# Side-chain requirements of a minibinder for a nuclear transport factor 2 family protein

A tryptophan set in a loop, with two phenylalanines and a tyrosine close by in the sequence, is the most distinctive residue of this binding site. It belongs to a nuclear transport factor 2 family protein from Bacteroidota, here the target of a helical minibinder of 85 residues. All complex structures are predicted, and effects on binding are computed from them rather than measured.

Target sequence: ANFVNYFDALTDDSIFIGTDATENWTKPAFQAFAKPYFDKGKAWSFTSLERHIYFSTDKKMAWFDELLNTQMKICRGSGVLVFINGKWKIKHYVLSMTIPNDNVDDVIKIKAPIEDALISSLKK

Starting binder: SRIERVRRRFRSSGGLMEGLMRLLESSDDPEEQAEIVIEIQRTMAIFFDLRALLKFLEEEGDEEEMREARRRYRRRREERRRRRQ

Backbone model:
């Protein structure tokens, strides 16, 4: 597999966001970070449980959401595609863990020490 | 579907990515192309999320890579924090 070719599916200004509030990647930063793992060719998978794709009227833009079965349980993937030079490319992607409503109070309690500190930092 | 056939044929991430890229190159249907691009992106999602990456490496039994991934992530987060300050 050619590492550079994998990134032809991404726009030059694409942004990728992981599940932690501090995980934000530009395409060049992601390429530099991911290179060792792509070179190894290791196997992995997230299983799509459902997906919805929506197209703009002129078919130049699309957006989607999906639920994924992962080792972190259900995550939601969401993103934007643009149609450039006859090809669809990813412009934006966000991966988020979902929180069942019945568990929200417990999750808030667990994450508060870290996120209260981050909130303070971002306000300053 | 053609995407499902590729997914069933390839067991490794590298093989799957190669299969999906070839399928994308051969597709003349814009809606199918969008589906394939999303499949390619989903395969890459593991690498921009630390928890997903660590789970992937743990399943591969690659403890040294797990330690290296944590170090690299920590460095990037520190660099971003300093640029903000």
């Amino acid at each position: 597999a050619n590492f550079v070719n994998y990134f032809d599916a991404l726009t030059d200004d694409s942004i990728f966001i992981g599940t932690d509030a501090t995980e934000n990647w530009t395409k060049p930063a992601f390429q530099a970070f991911a290179k060792p793992y792509f070179d190894k060719g290791k196997a992995w998978s997230f299983t799509s449980l459902e997906r919805h794709i929506y197209f703009s009227t002129d078919k130049k833009m699309a957006w989607f959401d999906e639920l994924l079965n992962t080792q972190m349980k259900i995550c939601r993937g969401s993103g934007v595609l643009v149609f450039i030079n006859g090809k669809w490319k990813i412009k934006h992607y966000v991966l988020s863990m979902t929180i069942p409503n019945d568990n929200v109070d417990d999750v808030i309690k667990i994450k508060a020490p870290i996120e209260d500190a981050l909130i303070s930092s971002l306000k300053k | 579907s053609r995407i499902e056939r590729v997914r069933r044929r390839f067991r490794s991430s590298g093989g799957l990515m190669e299969g999906l890229m070839r399928l994308l190159e051969s597709s003349d249907d814009p809606e199918e192309q969008a589906e394939i691009v999303i499949e390619i992106q989903r395969t890459m999602a593991i690498f921009f999320d630390l928890r997903a990456l660590l789970k992937f490496l743990e399943e591969e039994g690659d403890e040294e890579e797990m330690r290296e991934a944590r170090r690299r992530y920590r460095r990037r987060r520190e660099e971003r924090r300093r640029r903000r300050q």

Each mutant is made from, and compared with, the current lead, initially the starting binder. Mutated residues always belong to the binder.

## Gln33→Arg and Tyr73→Glu

Gln33 in helix 3 only grazes the target near Trp88, whereas Tyr73 in helix 5 hydrogen-bonds to target Glu23 and rests against Trp25 and Phe33. With both replaced, predicted affinity is lower. Arg33 stays peripheral, but Glu73 loses the aromatic packing and brings a like charge near Glu23, probably the greater cost.

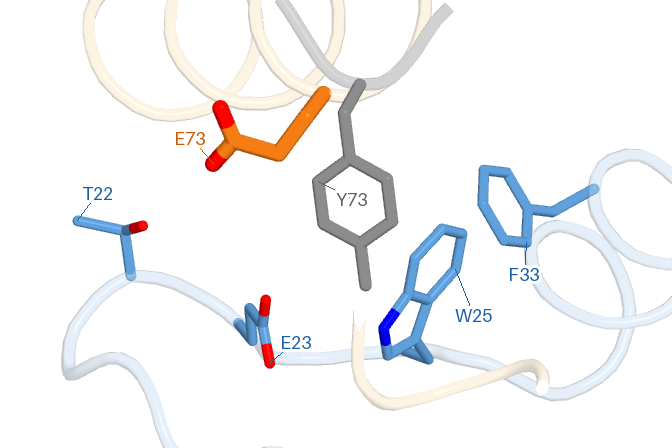
Tyr73→Glu beside target Glu23, Trp25 and Phe33, with the old side chain gray, the new one orange and target residues blue. Only one of the repeated predictions is pictured each time, with dashes for its possible hydrogen bonds; the text goes by what most predictions agree on, which may be fewer bonds.

## Ser13→Val

Ser13 in helix 2 lies against target Ala43. Valine here is predicted to be strongly deleterious. It contacts target Gly41 instead, the pose shifts, and binder Glu35 loses its salt bridge to target Arg51. The branched side chain may disturb the seating of the whole binder.

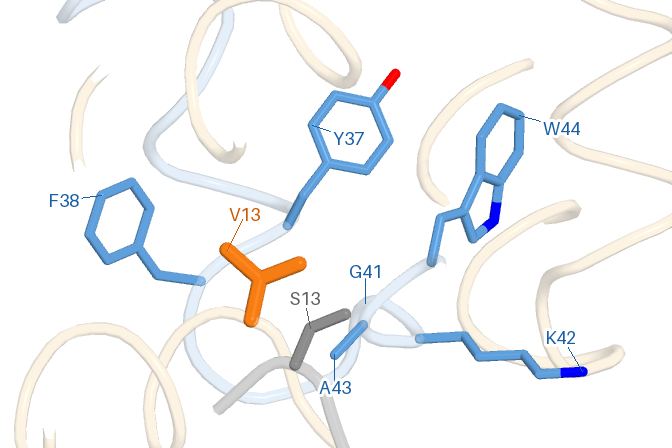
Ser13→Val near target Gly41, Lys42 and Ala43.

## Ser13→Val and Arg80→Glu

The same valine is paired with a mutation of Arg80 in helix 5, which hydrogen-bonds to the backbone of target Thr22. Together they are predicted to be neutral, and the lead is unchanged. Val13 meets target Phe38 and Gly41, while Glu80 merely brushes Ala29. Glu80 appears to offset the valine, although its own contacts do not explain how.

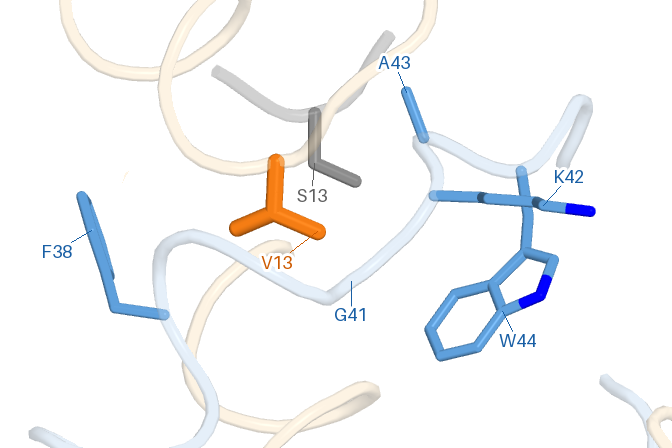
Ser13→Val in the double mutant, with target Phe38, Gly41 and Ala43.

## Val37→Leu and Arg80→Glu

Val37 in helix 3 sits against target Leu81, Trp88, Lys89 and Ile90, and Arg80 bonds to target Thr22. The modelled interaction gets stronger, and this mutant becomes the current lead. Leu37 occupies much the same patch, Glu80 makes only marginal contact, and binder Ile40 now meets target Tyr6. Leucine may fill the largely hydrophobic patch better, but either mutation could be responsible.

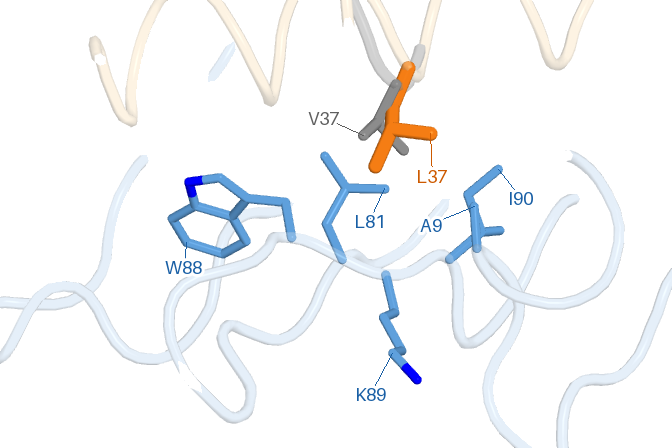
Val37→Leu among target Leu81, Trp88, Lys89 and Ile90.

## Arg76→Ile

Arg76 in helix 5 lies across target Trp25, Ala29 and Phe33 and hydrogen-bonds to the Ala29 backbone. Isoleucine is predicted to be beneficial and is carried forward. It covers target Ala29, Ala32 and Phe33. A surface of methyl groups and an aromatic ring probably suits a compact hydrocarbon better than a flexible, charged side chain, even at the price of a hydrogen bond.

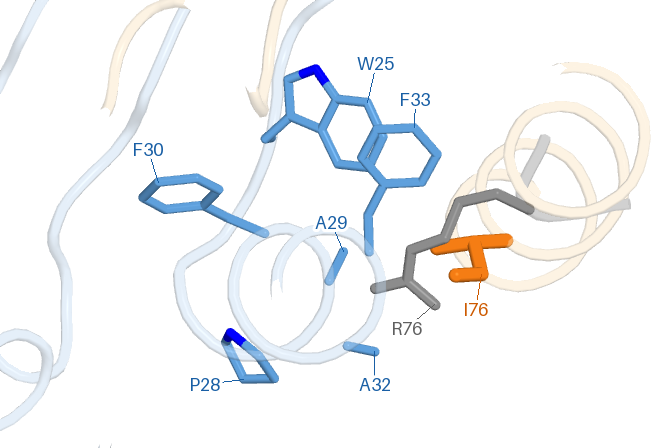
Arg76→Ile facing target Ala29, Ala32 and Phe33.

## Ile40→Thr and Tyr73→His

Ile40 in helix 3 touches target Tyr6, while Tyr73 engages target Glu23, Trp25 and Phe33. Predicted affinity is higher, so both mutations join the current lead. Each new residue keeps its predecessor's partners, and binder Arg42 and Thr43 gain hydrogen bonds to the backbone of target Phe46 and Trp44. Better seating on that loop may account for the gain, which cannot be assigned to one mutation.

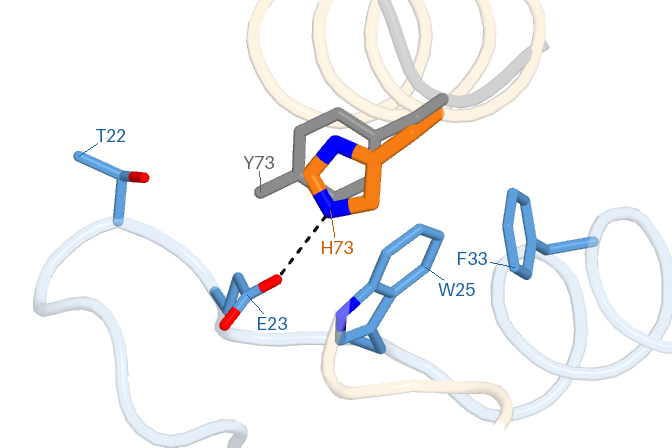
Tyr73→His with target Glu23, Trp25 and Phe33.

## Ser13→Tyr and Glu39→Leu

In the current lead, Ser13 hydrogen-bonds to the backbone of target Gly41 and Lys42, and Glu39 in helix 3 forms a salt bridge with target Arg51. The modelled interaction gets weaker. Tyr13 leans on the loop without those bonds, and Leu39 finds no lasting partner. Either loss of polar contact could explain the decline.

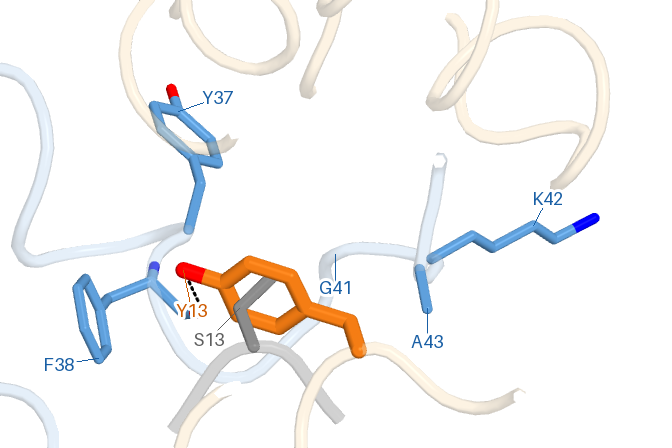
Ser13→Tyr next to target Gly41 and Lys42.

## Phe48→Tyr and Glu59→Arg

Phe48, at the end of helix 3, occupies a target pocket formed by Phe16, Ile17, Trp25, Phe30 and Tyr93. Glu59 in helix 4 hydrogen-bonds to target Gln71. Predicted affinity is much lower for this mutant. Tyr48 keeps the pocket contacts and adds target Gly18, while Arg59 leaves Gln71 for Trp44. Burial of a hydroxyl and loss of the hydrogen bond are both plausible causes.

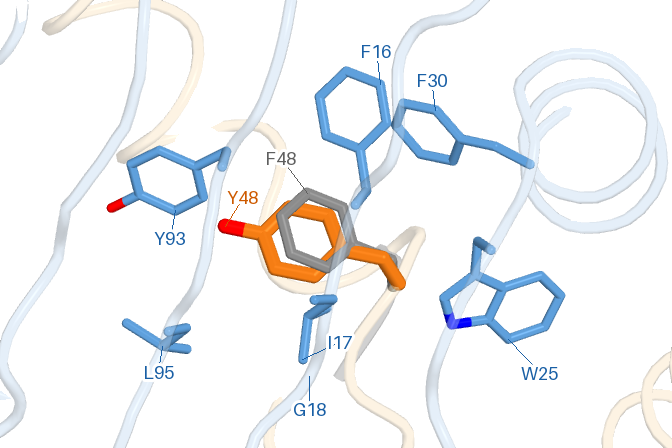
Phe48→Tyr among target Phe16, Gly18, Trp25, Phe30 and Tyr93.

## Arg42→Gln and Asp49→Val

Arg42 in helix 3 hydrogen-bonds to the backbone of target Phe46. Asp49, in the following loop, bonds to both the backbone and side chain of target Thr19. Replacing the two makes the modelled interaction much weaker. Gln42 only packs against target Phe46 and Leu68, and Val49 lies by Phe46, Thr70 and Met72. The lost hydrogen bonds probably help hold the binder in register.

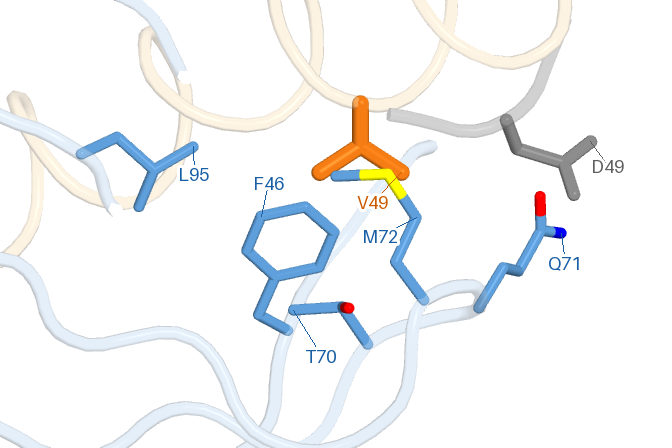
Asp49→Val near target Phe46, Thr70 and Met72, with the old binder superimposed on the new pose.

## Phe56→Gln and Arg77→His

Phe56 in helix 4 contacts target Trp44, Phe46 and Gln71, whereas Arg77 in helix 5 scarcely reaches target Thr22. The pair is predicted to be strongly deleterious. His77 gains packing against target Glu23 and Trp25, but Gln56 retains only Trp44. Removing a ring from an aromatic cluster seems the likelier source of the penalty.

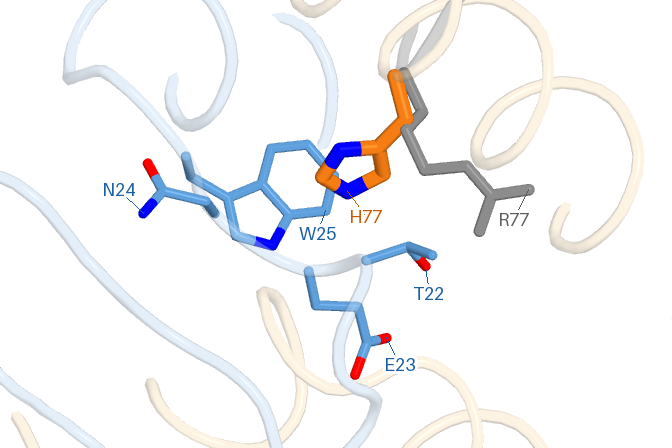
Arg77→His beside target Thr22, Glu23 and Trp25.

## Arg11→Trp and Gln41→Val

Arg11, in a loop, shares a backbone hydrogen bond with target Ala43. Gln41 in helix 3 bonds to target Tyr6 and touches Ile90 and Tyr93. The mutant has lower predicted affinity. Trp11 preserves the backbone bond, while Val41 gains target Phe16 but cannot bond to Tyr6, suggesting that a polar group is useful here.

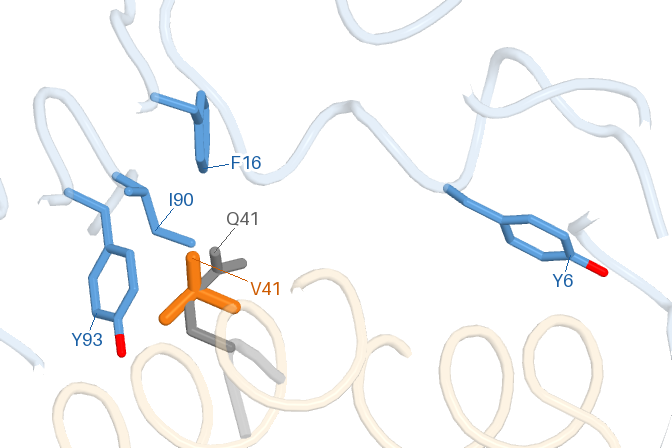
Gln41→Val with target Tyr6, Phe16, Ile90 and Tyr93.

## Phe48→Glu

Glutamate replaces the phenyl ring that occupies the target's aromatic pocket. This is predicted to be deleterious. Glu48 keeps the backbone hydrogen bond to target Trp25 but no longer packs against that residue or Ile17. Stripping water from a carboxylate in such nonpolar surroundings probably adds to the cost.

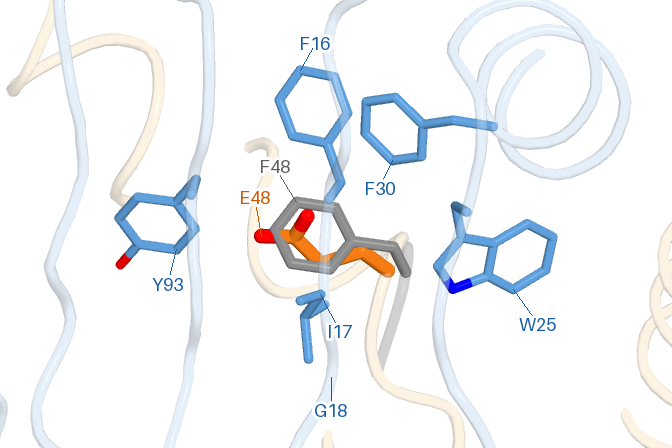
Phe48→Glu among target Phe16, Ile17, Trp25, Phe30 and Tyr93.

## Asp49→Glu and Glu65→Leu

Asp49 hydrogen-bonds to target Thr19, while Glu65 in helix 5 only skims target Tyr37. With these mutations the modelled interaction gets much weaker. Glu49 still bonds to the Thr19 side chain but misses its backbone, and Leu65 has no stable contact. Position 49 may need the shorter reach of aspartate, although a contribution from Leu65 cannot be excluded.

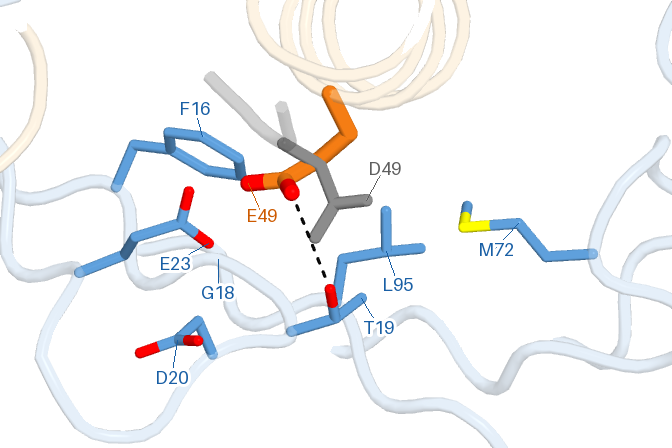
Asp49→Glu near target Gly18, Thr19, Glu23 and Leu95.

## Glu18→Tyr and Phe48→Glu

Glu18 in helix 2 touches target Asn2, and Phe48 fills the aromatic pocket. Predicted affinity is about the same, and the current lead is retained. Tyr18 moves to target Phe3, while Glu48 now contacts target Ile17 and hydrogen-bonds to its backbone. That bond or the tyrosine's packing may compensate for the penalty seen with Glu48 alone.

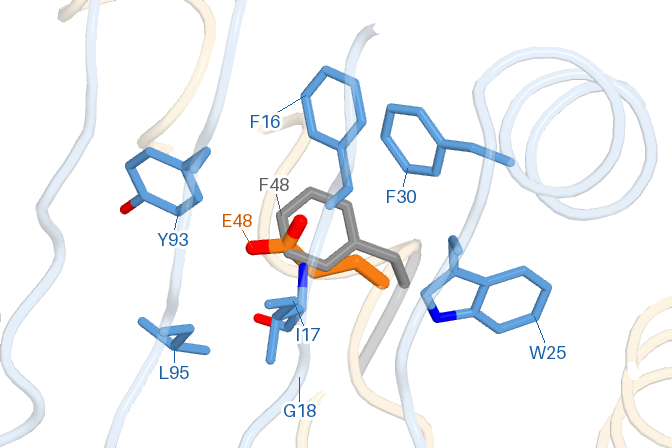
Phe48→Glu in the double mutant, with target Phe16, Ile17, Phe30 and Tyr93.

## Phe48→Val

Here the ring lying against target Phe16, Ile17, Trp25, Phe30 and Tyr93 gives way to a small aliphatic group. The modelled interaction gets weaker. Val48 picks up target Leu95 but loses packing with Ile17, Trp25 and Tyr93. Hydrophobicity alone is apparently insufficient without the size to span the pocket.

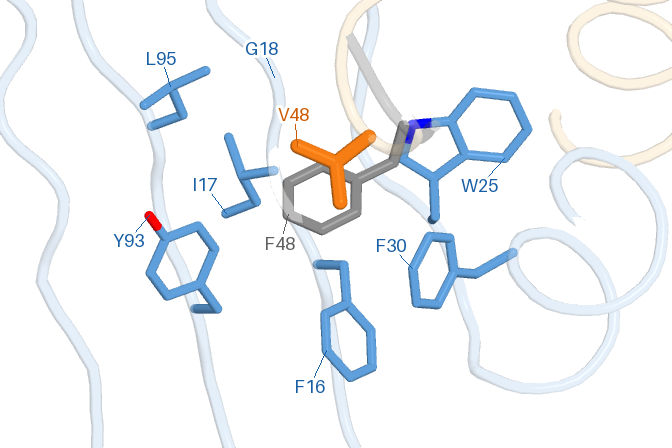
Phe48→Val among target Phe16, Trp25, Phe30, Tyr93 and Leu95.

## Leu37→Phe and Leu53→Val

Leu37 covers the target patch around Trp88, and Leu53 in helix 4 meets target Phe33, Tyr37 and Trp44. Predicted affinity is much lower. Both positions keep their partners, and Phe37 adds target Ala9, so local contacts do not explain the result. Binder Arg11 and Gly14 lose backbone hydrogen bonds, hinting that the altered volumes unsettle distant parts of the interface.

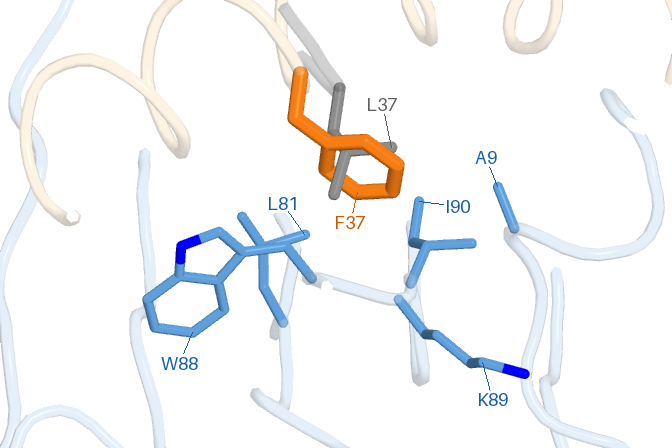
Leu37→Phe with target Ala9, Leu81, Trp88 and Ile90.

## Glu18→Leu and Thr43→Tyr

Glu18 rests on target Asn2, and Thr43 in helix 3 hydrogen-bonds to the backbone of target Trp44. The combination is predicted to be deleterious. Leu18 keeps its neighbour, while Tyr43 trades the bond for packing against target Trp44 and Ser45. A short hydroxyl-bearing side chain probably matches this backbone better.

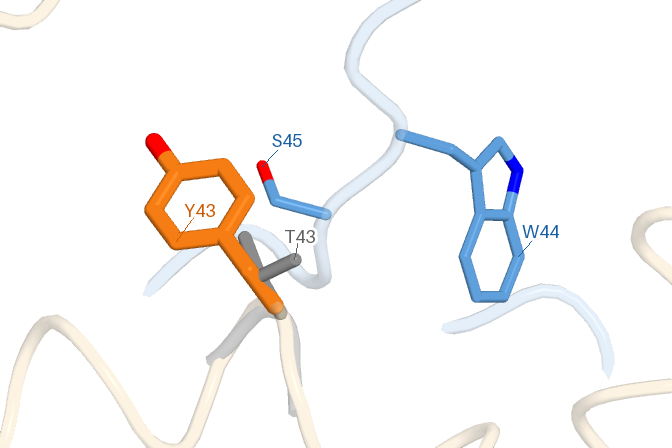
Thr43→Tyr beside target Trp44 and Ser45.

## Phe47→Met

Phe47 in helix 3 nestles among target Ala34, Tyr37 and Trp44. This single mutation is predicted to be strongly deleterious. Met47 exchanges Trp44 for target Phe38, and the salt bridge from binder Glu35 to target Arg51 disappears. A rigid ring may brace the aromatic cluster in a way that flexible methionine cannot.

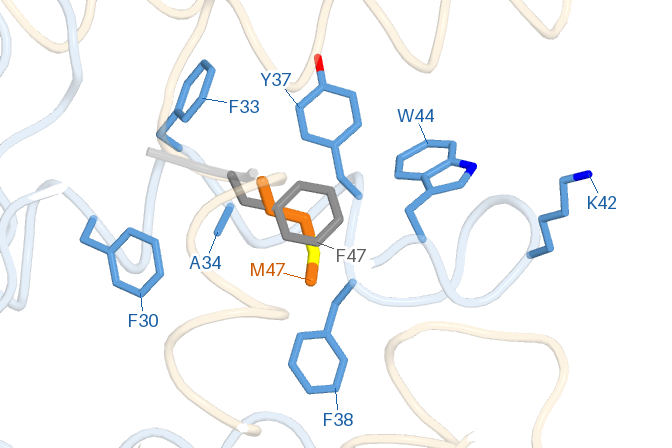
Phe47→Met among target Ala34, Tyr37, Phe38 and Trp44.

## Ser12→Arg and Arg42→Val

Ser12, in a loop, lightly contacts the target around Gly41, and Arg42 bonds to the backbone of target Phe46. The modelled interaction gets much weaker. Arg12 finds no steady partner, while Val42 touches target Phe46, Leu68 and Tyr93 without hydrogen bonding. As in the Gln42 mutant, packing seems a poor substitute for those bonds, though neither mutant isolates this position.

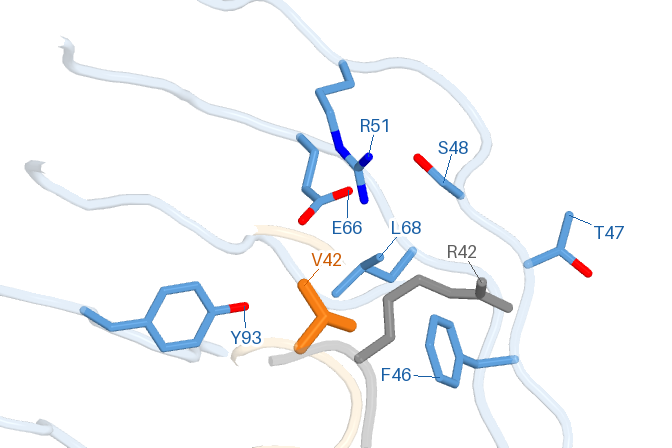
Arg42→Val near target Phe46, Leu68 and Tyr93.

## The best design and what the target favors

The best design carries Val37→Leu, Ile40→Thr, Tyr73→His, Arg76→Ile and Arg80→Glu. Its predicted affinity is much higher than that of the starting binder, and its interface is modelled with confidence.

Final binder: SRIERVRRRFRSSGGLMEGLMRLLESSDDPEEQAEILIETQRTMAIFFDLRALLKFLEEEGDEEEMREARRRHRRIREEERRRRQ

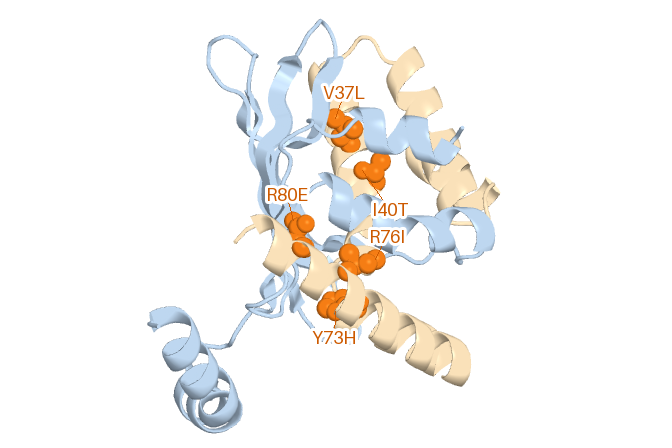
The final complex, with the target pale blue, the binder pale orange and side chains that differ from the start as orange spheres.

The predictions favor an aromatic core, with binder Phe47 and Phe56 against target Trp44 and binder Phe48 in the pocket lined by target Phe16, Trp25, Phe30 and Tyr93. On the flanks, they favor medium-sized aliphatic residues, Leu37 by target Trp88 and Ile76 by target Ala29 and Phe33, and a hydrogen-bonding ring, His73, by target Glu23.

Around this core, the favored designs keep precise polar contacts: Asp49 with target Thr19, Gln41 with target Tyr6, Glu59 with target Gln71, Glu35 and Glu39 with target Arg51, and Ser13, Arg42 and Thr43 with the backbone of the target's Trp44 loop. Much of this evidence comes from paired mutations and remains tentative. The predictions generally disfavor removing the core rings, adding bulk at binder positions 13 and 43, placing an acid at position 73, and giving up hydrogen bonds to the target's loops for extra packing.